Student: The target is an AcrR family transcriptional regulator from Actinomycetes: MASGEDSALIWTRPEPGSRRPRFTRDQIASTALAIADAEGFAAVSMRRIAADLGAGTMTLYHYVRTKDELVALMDDAIMGKVLIPDDEFPAHWYDALTVIATRTWTVLMRHPWALHSLRQAPVGPNAMRHFEQSLAALAGTDLDPPEKFALLSMVDDYVHGNVLRSAETHSAATPPPDDETAQAALRFAETQYSSGHFPHMQALFGDKDPHQVFPAHNPEARFHHGLTTLLTGAAQKLHLPRPATDAPREQID

The starting nanobody, numbered sequentially rather than by an antibody scheme, is: QVQLQESGGGLVQPGGSLRLSCAASGRTFGILAMSWFRQAPGKEREFVATALRSFRLTFYADSVQGRFTVSRDNAKNTVYLQMNSLKPEDTAVYYCAILGYDEGGELENYWGQGTQVTVSS

The two are predicted to dock like this:
């Protein structure tokens, strides 16, 4: 007799009735996301959300009973932003995965705290729709189910890994090193370079300014470069049709 | 080579619970999905549940939705199937399956030997 009201999953519990609604689960999630974006995930609380909505905290508990339910709502709200509208969904598998991966990357980069802070969230309806769209991108291919899972996993891992690495350089949880630590690191590196054991690093860095070696570039352009490399490699290994930009060469043959 | 060992099967009364586990050993890096299938006597093997490594998604056959829960312990390369509210029609040999990579880097499905679950009064 476990009812949806007693479930650990908010998704199995009906939203409060319409006769006296003050706000929606979507409004609660949006408010929570705004707090996390501005002040970090640790600033998110039922009390703070209630205050920002202009409601009593006890009123909010009619909608969201626990912090875990709030986390589930926040995760699903982010995943909702990831979904591609039907009229924007490309027909070609390569273009479709590119759009999905790019939208996912963009959304997660706007919420850099999310992958770490929401990783225990139960999967909600929008996460399921996101996976459905990813499968739809491959529906016209000859890939079997294991090949589809492998390709989608590869793309998902690339997106999430890229976001996590990009977000670490701006995380409040990872302050820049102090001068003593920075100088110790420079001394260690100098000692290692003089050892002769690192000829390839020496060839790459030498005495060059880091901007001469690693020029600044748009993180989005870097993400797309890696994604393009990944997808063209997958197309070759899995014998998938290449994007149209590869077609004109056969005219000269 | 990946090897799979199921455990936790047995005899249980209707309405009871069992927890199956499946430990993967050998070359286990790169496991993409861990799944449970079952085969009742005289029937085809049927899907029960799966847990994907990426996406954090789990999927269930309609016949077990709400009663069974699949989970993974990635540190131990182990998948679990918590089976609650068991019915006589759940009686079957339960097989663990893993989608992963072989030594040549190609995708392969690996199967366990199976564990018997019997639900009867």
């Amino acid at each position: 007799m476990a009812s949806g009201e007693d479930s650990a999953l908010i998704w199995t519990r009906p939203e409060p009735g319409s006769r006296r609604p003050r706000f929606t689960r979507d409004q609660i999630a949006s408010t929570a996301l705004a707090i996390a974006d501005a002040e970090g995930f640790a600033a998110v609380s039922m009390r703070r959300i209630a205050a920002d909505l202009g409601a009593g905290t006890m009123t909010l508990y009619h909608y969201v009973r626990t912090k875990d339910e709030l986390v589930a709502l926040m995760d699903d709200a982010i995943m909702g932003k990831v979904l591609i509208p039907d009229d924007e969904f490309p027909a070609h598998w390569y273009d479709a995965l590119t759009v999905i991966a790019t939208r996912t990357w963009t959304v997660l980069m706007r919420h850099p705290w999310a992958l770490h802070s929401l990783r225990q969230a139960p999967v909600g309806p929008n996460a399921m729709r996101h996976f459905e769209q990813s499968l739809a991108a491959l529906a016209g291919t000859d890939l079997d189910p294991p090949e589809k899972f492998a390709l989608l996993s590869m793309v998902d891992d690339y997106v999430h890994g890229n976001v996590l690495r990009s977000a670490e350089t701006h995380s409040a949880a990872t302050p820049p090193p102090d001068d003593e630590t920075a100088q110790a690191a420079l001394r260690f590196a100098e000692t290692q370079y003089s050892s002769g054991h690192f000829p390839h690093m020496q060839a790459l860095f030498g005495d060059k300014d880091p901007h001469q070696v690693f020029p600044a570039h748009n993180p989005e352009a870097r993400f797309h470069h890696g994604l393009t490399t990944l997808l063209t490699g997958a197309a070759q290994k899995l014998h998938l049709p290449r994007p149209a930009t590869d077609a004109p060469r056969e005219q000269i043959d | 080579q990946v090897q799979l060992q199921e455990s936790g099967g047995g005899l249980v009364q209707p309405g009871g619970s069992l927890r199956l586990s499946c430990a993967a050993s050998g070359r286990t890096f790169g496991i993409l999905a861990m799944s449970w299938f079952r085969q009742a006597p005289g029937k085809e093997r049927e899907f029960v549940a799966t847990a994907l490594r990426s996406f954090r998604l789990t999927f269930y056959a309609d016949s077990v939705q709400g009663r069974f829960t699949v989970s993974r312990d990635n540190a131990k390369n182990t998948v679990y199937l918590q089976m609650n509210s068991l019915k006589p029609e759940d009686t079957a040999v339960y097989y663990c399956a893993i989608l992963g990579y072989d030594e040549g880097g190609e995708l392969e499905n690996y199967w366990g030997q199976g564990t018997q679950v019997t639900v009867s009064s």

Tutor: Nothing here is measured; every structure and every effect on binding is a model's prediction.

Student: The first design swaps the binder's arginine 56 to threonine and leucine 107 to asparagine. Arg56, in CDR2, forms a salt bridge with target Asp75, hydrogen-bonds to the Ala121 backbone and touches Val123. Leu107, in CDR3, rests on target Glu147 and Ala150. Is binding preserved, improved or reduced?

Tutor: Sharply reduced, the model predicts, with no reliable pose to inspect. Threonine lacks arginine's reach and charge, and asparagine makes a greasy contact polar. Either could be responsible.

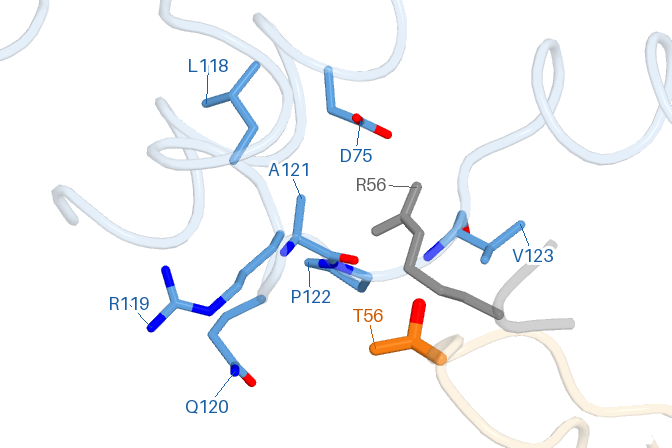
Arginine 56 to threonine, overlaid on the template's pose near target Asp75, Ala121 and Val123, with the old side chain gray, the new orange and target residues blue. Throughout, dashed lines are the polar contacts of just the one model drawn; the text counts only contacts that most of the models share.

Student: What are leucine 57 to phenylalanine and glutamate 108 to arginine likely to do? Leu57 lies against target Val123 and Phe131, while Glu108 makes no lasting contact.

Tutor: They're predicted to diminish binding, and the placement becomes uncertain. A rigid ring may fit poorly where leucine sits, though the charge reversal could also contribute.

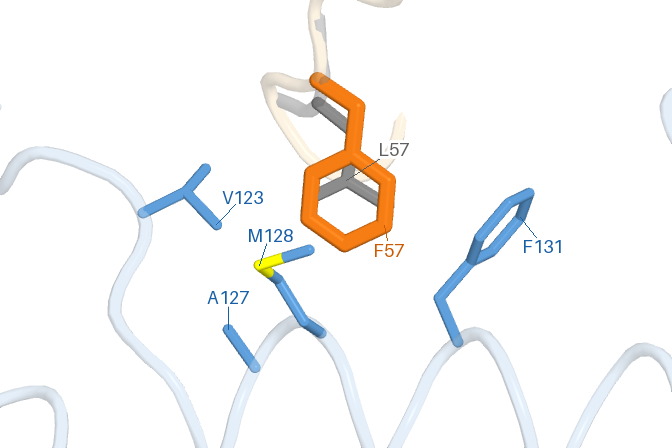
Leucine 57 to phenylalanine, beside target Val123, Met128 and Phe131.

Student: In CDR3, Leu99 contacts target Pro146 and Phe149, and Tyr101 just grazes target Ala150. For tighter predicted binding, is leucine 99 to phenylalanine with tyrosine 101 to serine worth synthesizing?

Tutor: No, it's expected to bind much worse. Without a trustworthy pose, I can only infer that phenylalanine crowds that patch, or that losing the tyrosine unsettles the loop.

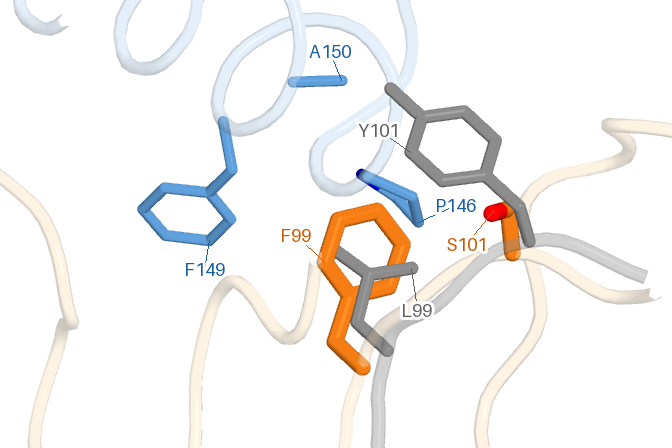
Leucine 99 to phenylalanine and tyrosine 101 to serine, near target Pro146, Phe149 and Ala150.

Student: Is it neutral to swap leucine 32 to tryptophan and phenylalanine 55 to tryptophan? Leu32, in CDR1, touches target Ala150, and Phe55 nestles among target His130, Phe131, Leu152 and Asp156.

Tutor: No, it's predicted to be highly detrimental, and no convincing complex emerges. Tryptophan's double ring may be too large for one site or both.

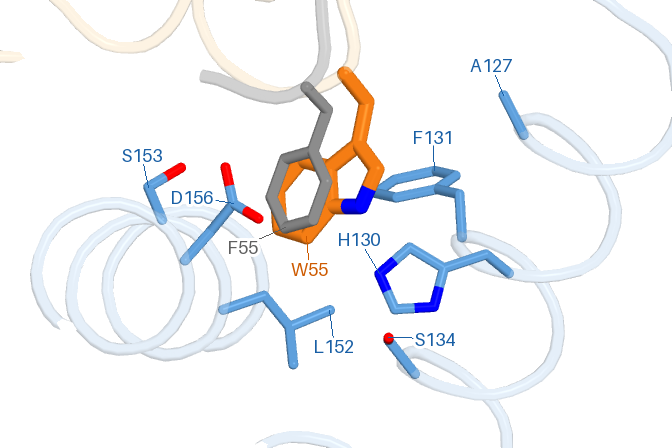
Phenylalanine 55 to tryptophan, among target His130, Phe131, Leu152 and Asp156.

Student: Where does serine 54 to arginine with leucine 99 to isoleucine stand against the template, our best design so far? Ser54 touches target Ser153 and hydrogen-bonds to Asp157; Leu99 sits on target Pro146 and Phe149.

Tutor: Far behind in predicted binding, with no dependable pose. Arginine might seem to suit the nearby aspartates, but it may lack room. Isoleucine also branches closer to the backbone than leucine, which could spoil the fit at 99.

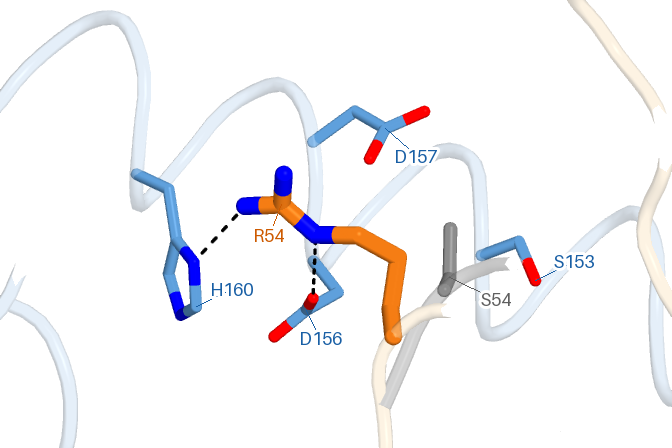
Serine 54 to arginine, near target Ser153, Asp156 and Asp157.

Student: Does binding hold, rise or fall with phenylalanine 55 to lysine and arginine 56 to histidine? Phe55 fills the pocket by target Phe131 and Leu152, and Arg56 pairs with target Asp75.

Tutor: It's expected to fall steeply, and the model can't settle on a placement. Lysine puts a charge where a ring was packed, while histidine is shorter than arginine and mostly neutral, so both contacts may suffer.

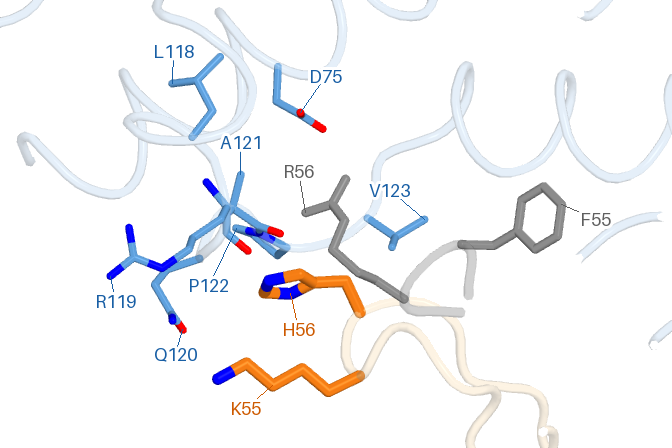
Phenylalanine 55 to lysine with arginine 56 to histidine, overlaid on the template's pose, with target Asp75, Ala121 and Val123 drawn.

Student: What's the likely effect of phenylalanine 59 to arginine with leucine 99 to phenylalanine? Phe59 leans on target Phe131, and Leu99 on target Pro146 and Phe149.

Tutor: Much weaker predicted binding, with no credible pose. Arginine brings charge to a hydrophobic patch. Every design altering Leu99 has also fared badly, though always with a second swap that could be to blame.

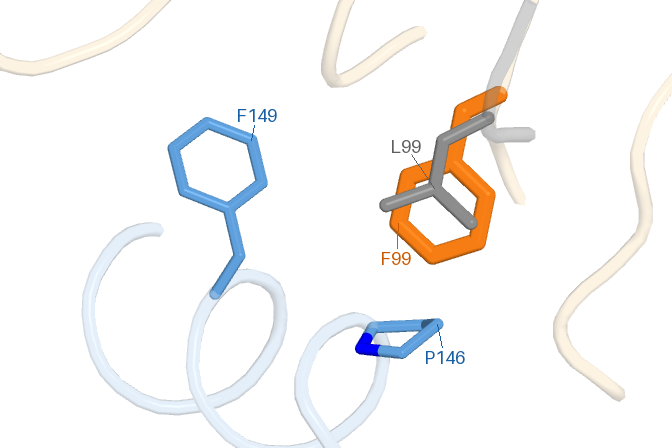
Leucine 99 to phenylalanine, beside target Pro146 and Phe149.

Student: Would leucine 32 to isoleucine with phenylalanine 55 to tyrosine be worth making? Leu32 meets target Ala150, and Phe55 meets target His130, Phe131, Leu152 and Asp156.

Tutor: Yes, likely worth it: predicted binding improves, and this becomes the template. Ile32 keeps target Ala150 and adds Phe149. Tyr55 retains the ring's contacts and hydrogen-bonds to the backbone of target Leu152. Both swaps seem to add something without much extra bulk, but their shares can't be separated.

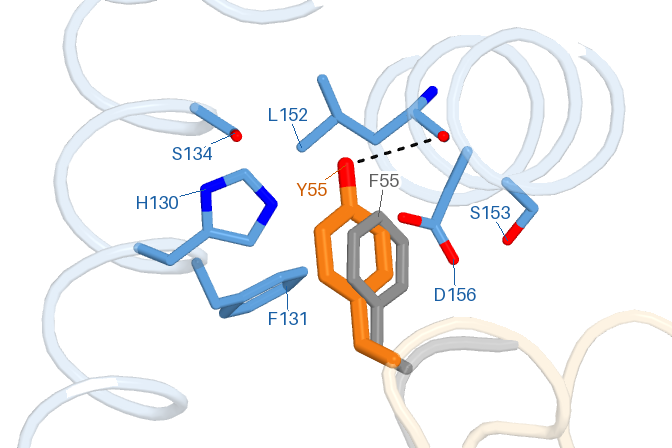
Phenylalanine 55 to tyrosine, among target His130, Phe131, Ser134, Leu152 and Asp156.

Student: On that template, is serine 54 to alanine with phenylalanine 59 to isoleucine a neutral change? Ser54 touches target Ser153 and hydrogen-bonds to Asp157, while Phe59 contacts target Phe131.

Tutor: No, it's predicted to be beneficial, and both swaps carry forward. Ala54 sits against target Ser153 and Asp156, and Ile59 spans target Phe131 and Phe149. Serine's hydrogen bond goes, but the binder's Arg53 now forms a salt bridge with target Asp157. Tyr55 also shifts its hydrogen bond from target Leu152 to Ser134. The loop appears to reseat, so giving up one polar contact can be a good trade.

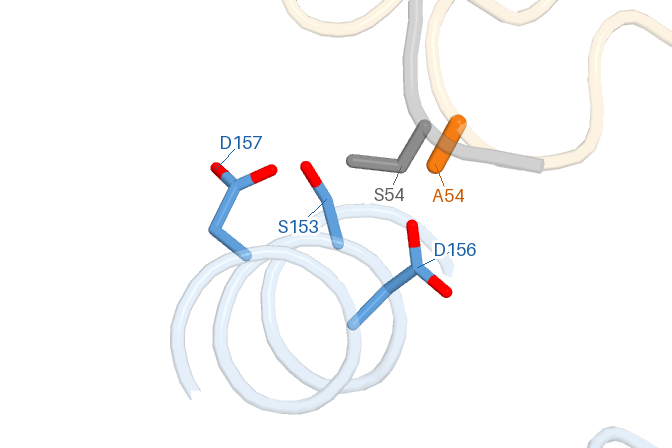
Serine 54 to alanine, beside target Ser153, Asp156 and Asp157.

Student: Neither Ile31 nor Glu108 of the binder steadily touches the target. Where does isoleucine 31 to valine with glutamate 108 to arginine stand?

Tutor: About level with the template in predicted binding, so neither swap is kept. The new residues make no steady contact either. Since Arg108 seems tolerated here, Phe57 becomes the likelier culprit in the second design, although the template has changed since.

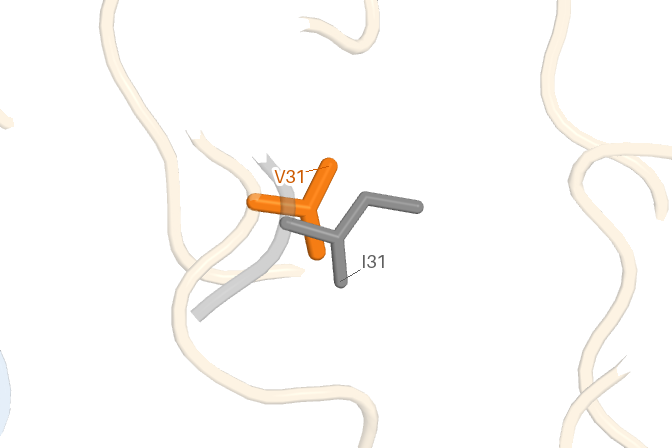
Isoleucine 31 to valine, with no target residue near enough to draw.

Student: Is binding preserved, improved or reduced following threonine 28 to leucine and glycine 100 to glutamine? Thr28 in CDR1 and Gly100 in CDR3 have no persistent target contacts.

Tutor: Preserved, by the prediction, and the template stays. Neither replacement engages the target, which probably explains it. The binder's Leu107 picks up target Pro146, without evident benefit.

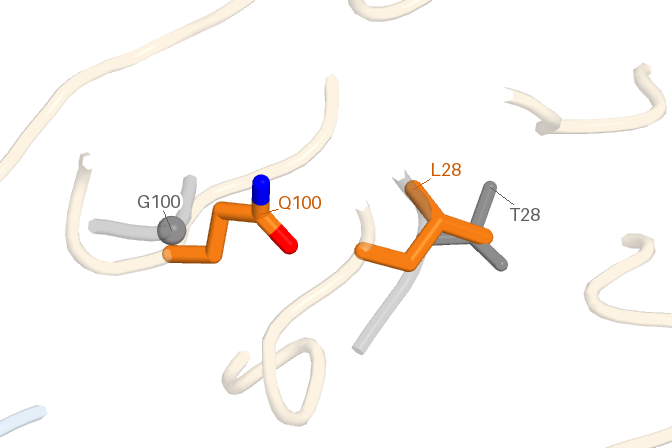
Threonine 28 to leucine and glycine 100 to glutamine, with no target residue close enough to show.

Student: What might leucine 52 to valine with arginine 56 to histidine do? Leu52 now touches target Phe131 and Phe149, and Arg56 still holds target Asp75, Ala121 and Val123.

Tutor: Greatly diminish predicted binding, leaving no reliable pose. Valine may be too short to span the two rings. Each design lacking Arg56 has done badly, which suggests its reach and charge matter, though it is never swapped alone.

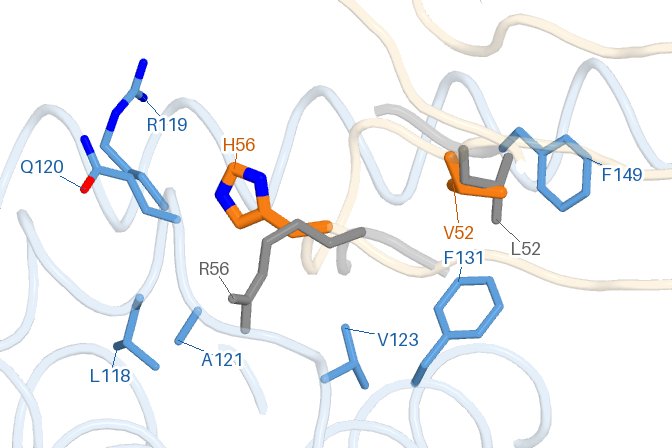
Leucine 52 to valine and arginine 56 to histidine, near target Ala121, Val123, Phe131 and Phe149.

Student: Is glutamate 106 to tryptophan with leucine 107 to valine worth synthesizing? Glu106 forms a salt bridge with target Lys237, and Leu107 lies on target Glu147 and Ala150.

Tutor: No, it's predicted to bind far more weakly, and its position is unresolved. Tryptophan can't replace the charge pairing, and valine, like asparagine earlier, may not supply leucine's hydrophobic reach.

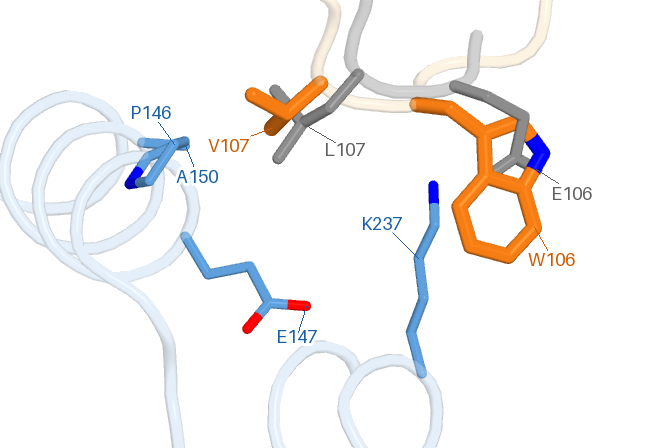
Glutamate 106 to tryptophan and leucine 107 to valine, near target Glu147, Ala150 and Lys237.

Student: Is isoleucine 31 to valine with leucine 57 to methionine neutral for binding? Ile31 has no steady contact, and in this template Leu57 touches only target Phe131.

Tutor: No, the model finds it beneficial, and it becomes the template. Met57 keeps target Phe131 and reaches Met128, while Val31 makes no steady contact. Val31 also appeared in an earlier design with unchanged predicted binding, so methionine is the likelier contributor. Its flexible chain may settle where phenylalanine's ring could not.

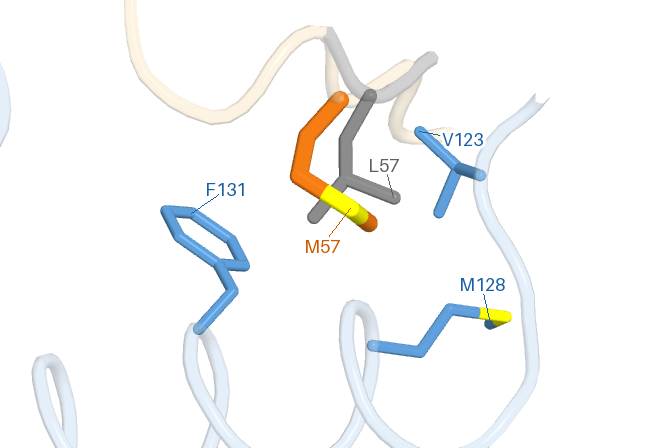
Leucine 57 to methionine, beside target Val123, Met128 and Phe131.

Student: How does tyrosine 55 to arginine with glutamate 106 to serine compare with that template? Tyr55 lies among target His130, Phe131, Leu152 and Asp156 and hydrogen-bonds to Ser134. Glu106 pairs with target Lys237.

Tutor: It's predicted to trail far behind, with no trustworthy placement. As with lysine, a positive charge seems a poor substitute for the ring, despite target Asp156 nearby. Serine also gives up the salt bridge.

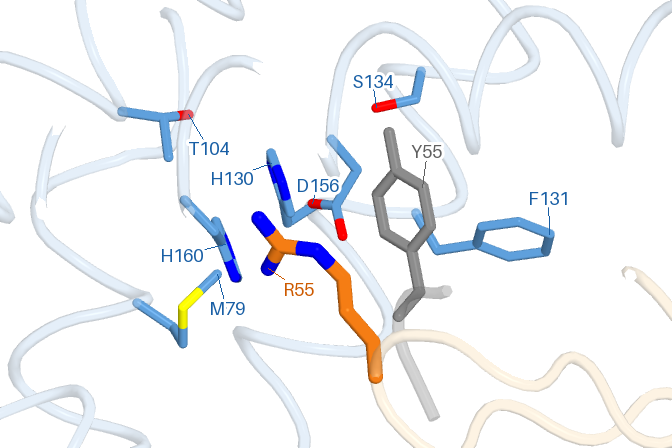
Tyrosine 55 to arginine, overlaid on the template's pose near target His130, Phe131, Ser134 and Asp156.

Student: Is binding kept, strengthened or weakened by arginine 53 to alanine with tyrosine 55 to asparagine? Arg53 pairs with target Asp157, and Tyr55 occupies the pocket by target Phe131 and Ser134.

Tutor: Greatly weakened, in the prediction, with no convincing pose. Alanine can't form the salt bridge, and asparagine can hydrogen-bond but probably leaves much of the pocket empty.

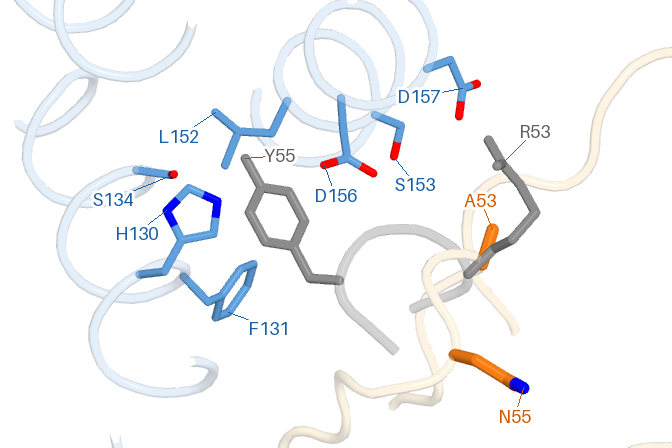
Arginine 53 to alanine and tyrosine 55 to asparagine, overlaid on the template's pose near target Phe131, Ser134 and Asp157.

Student: Which design is best overall?

Tutor: The template carrying Val31, Ile32, Ala54, Tyr55, Met57 and Ile59. It is predicted to bind far better than the start, with a confidently modelled interface. Its sequence is: QVQLQESGGGLVQPGGSLRLSCAASGRTFGVIAMSWFRQAPGKEREFVATALRAYRMTIYADSVQGRFTVSRDNAKNTVYLQMNSLKPEDTAVYYCAILGYDEGGELENYWGQGTQVTVSS

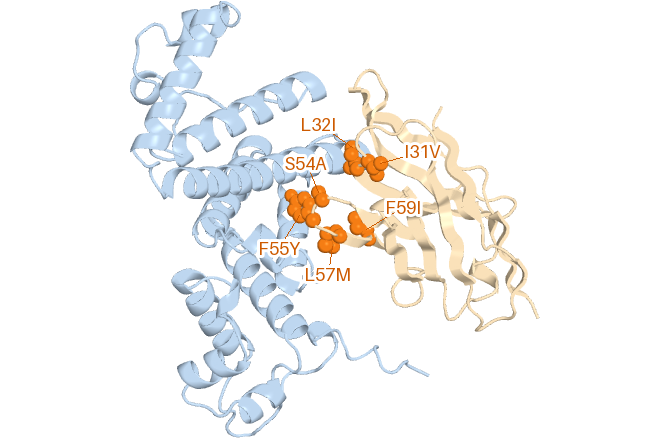
The whole final complex, with the target pale blue, the binder pale orange and side chains that differ from the start as orange spheres.

Student: What does this target want from a binder?

Tutor: The predictions favor closely fitted hydrophobic packing, mostly from CDR2. Target Phe131 and Phe149 are covered by the binder's Leu52 and Ile59, with Met57 extending to target Met128. Position 55 suits a single aromatic ring, with tyrosine's hydroxyl reaching target Ser134, and position 54 suits something small. The binder's Ile32, Leu99 and Leu107 supply medium-sized aliphatic chains against the target's stretch from Pro146 to Ala150.

The predictions also favor keeping three salt bridges: binder Arg53 to target Asp157, Arg56 to Asp75, and Glu106 to Lys237. Swaps at binder positions 28, 31, 100 and 108 appear to offer little.

Since the swaps come in pairs, individual blame is inferred. Still, the predictions argue against bulky rings at 32, 57 and 99, tryptophan or a ringless residue at 55, arginine at 54 or 59, and trimming or reshaping the leucines at 52, 99 and 107.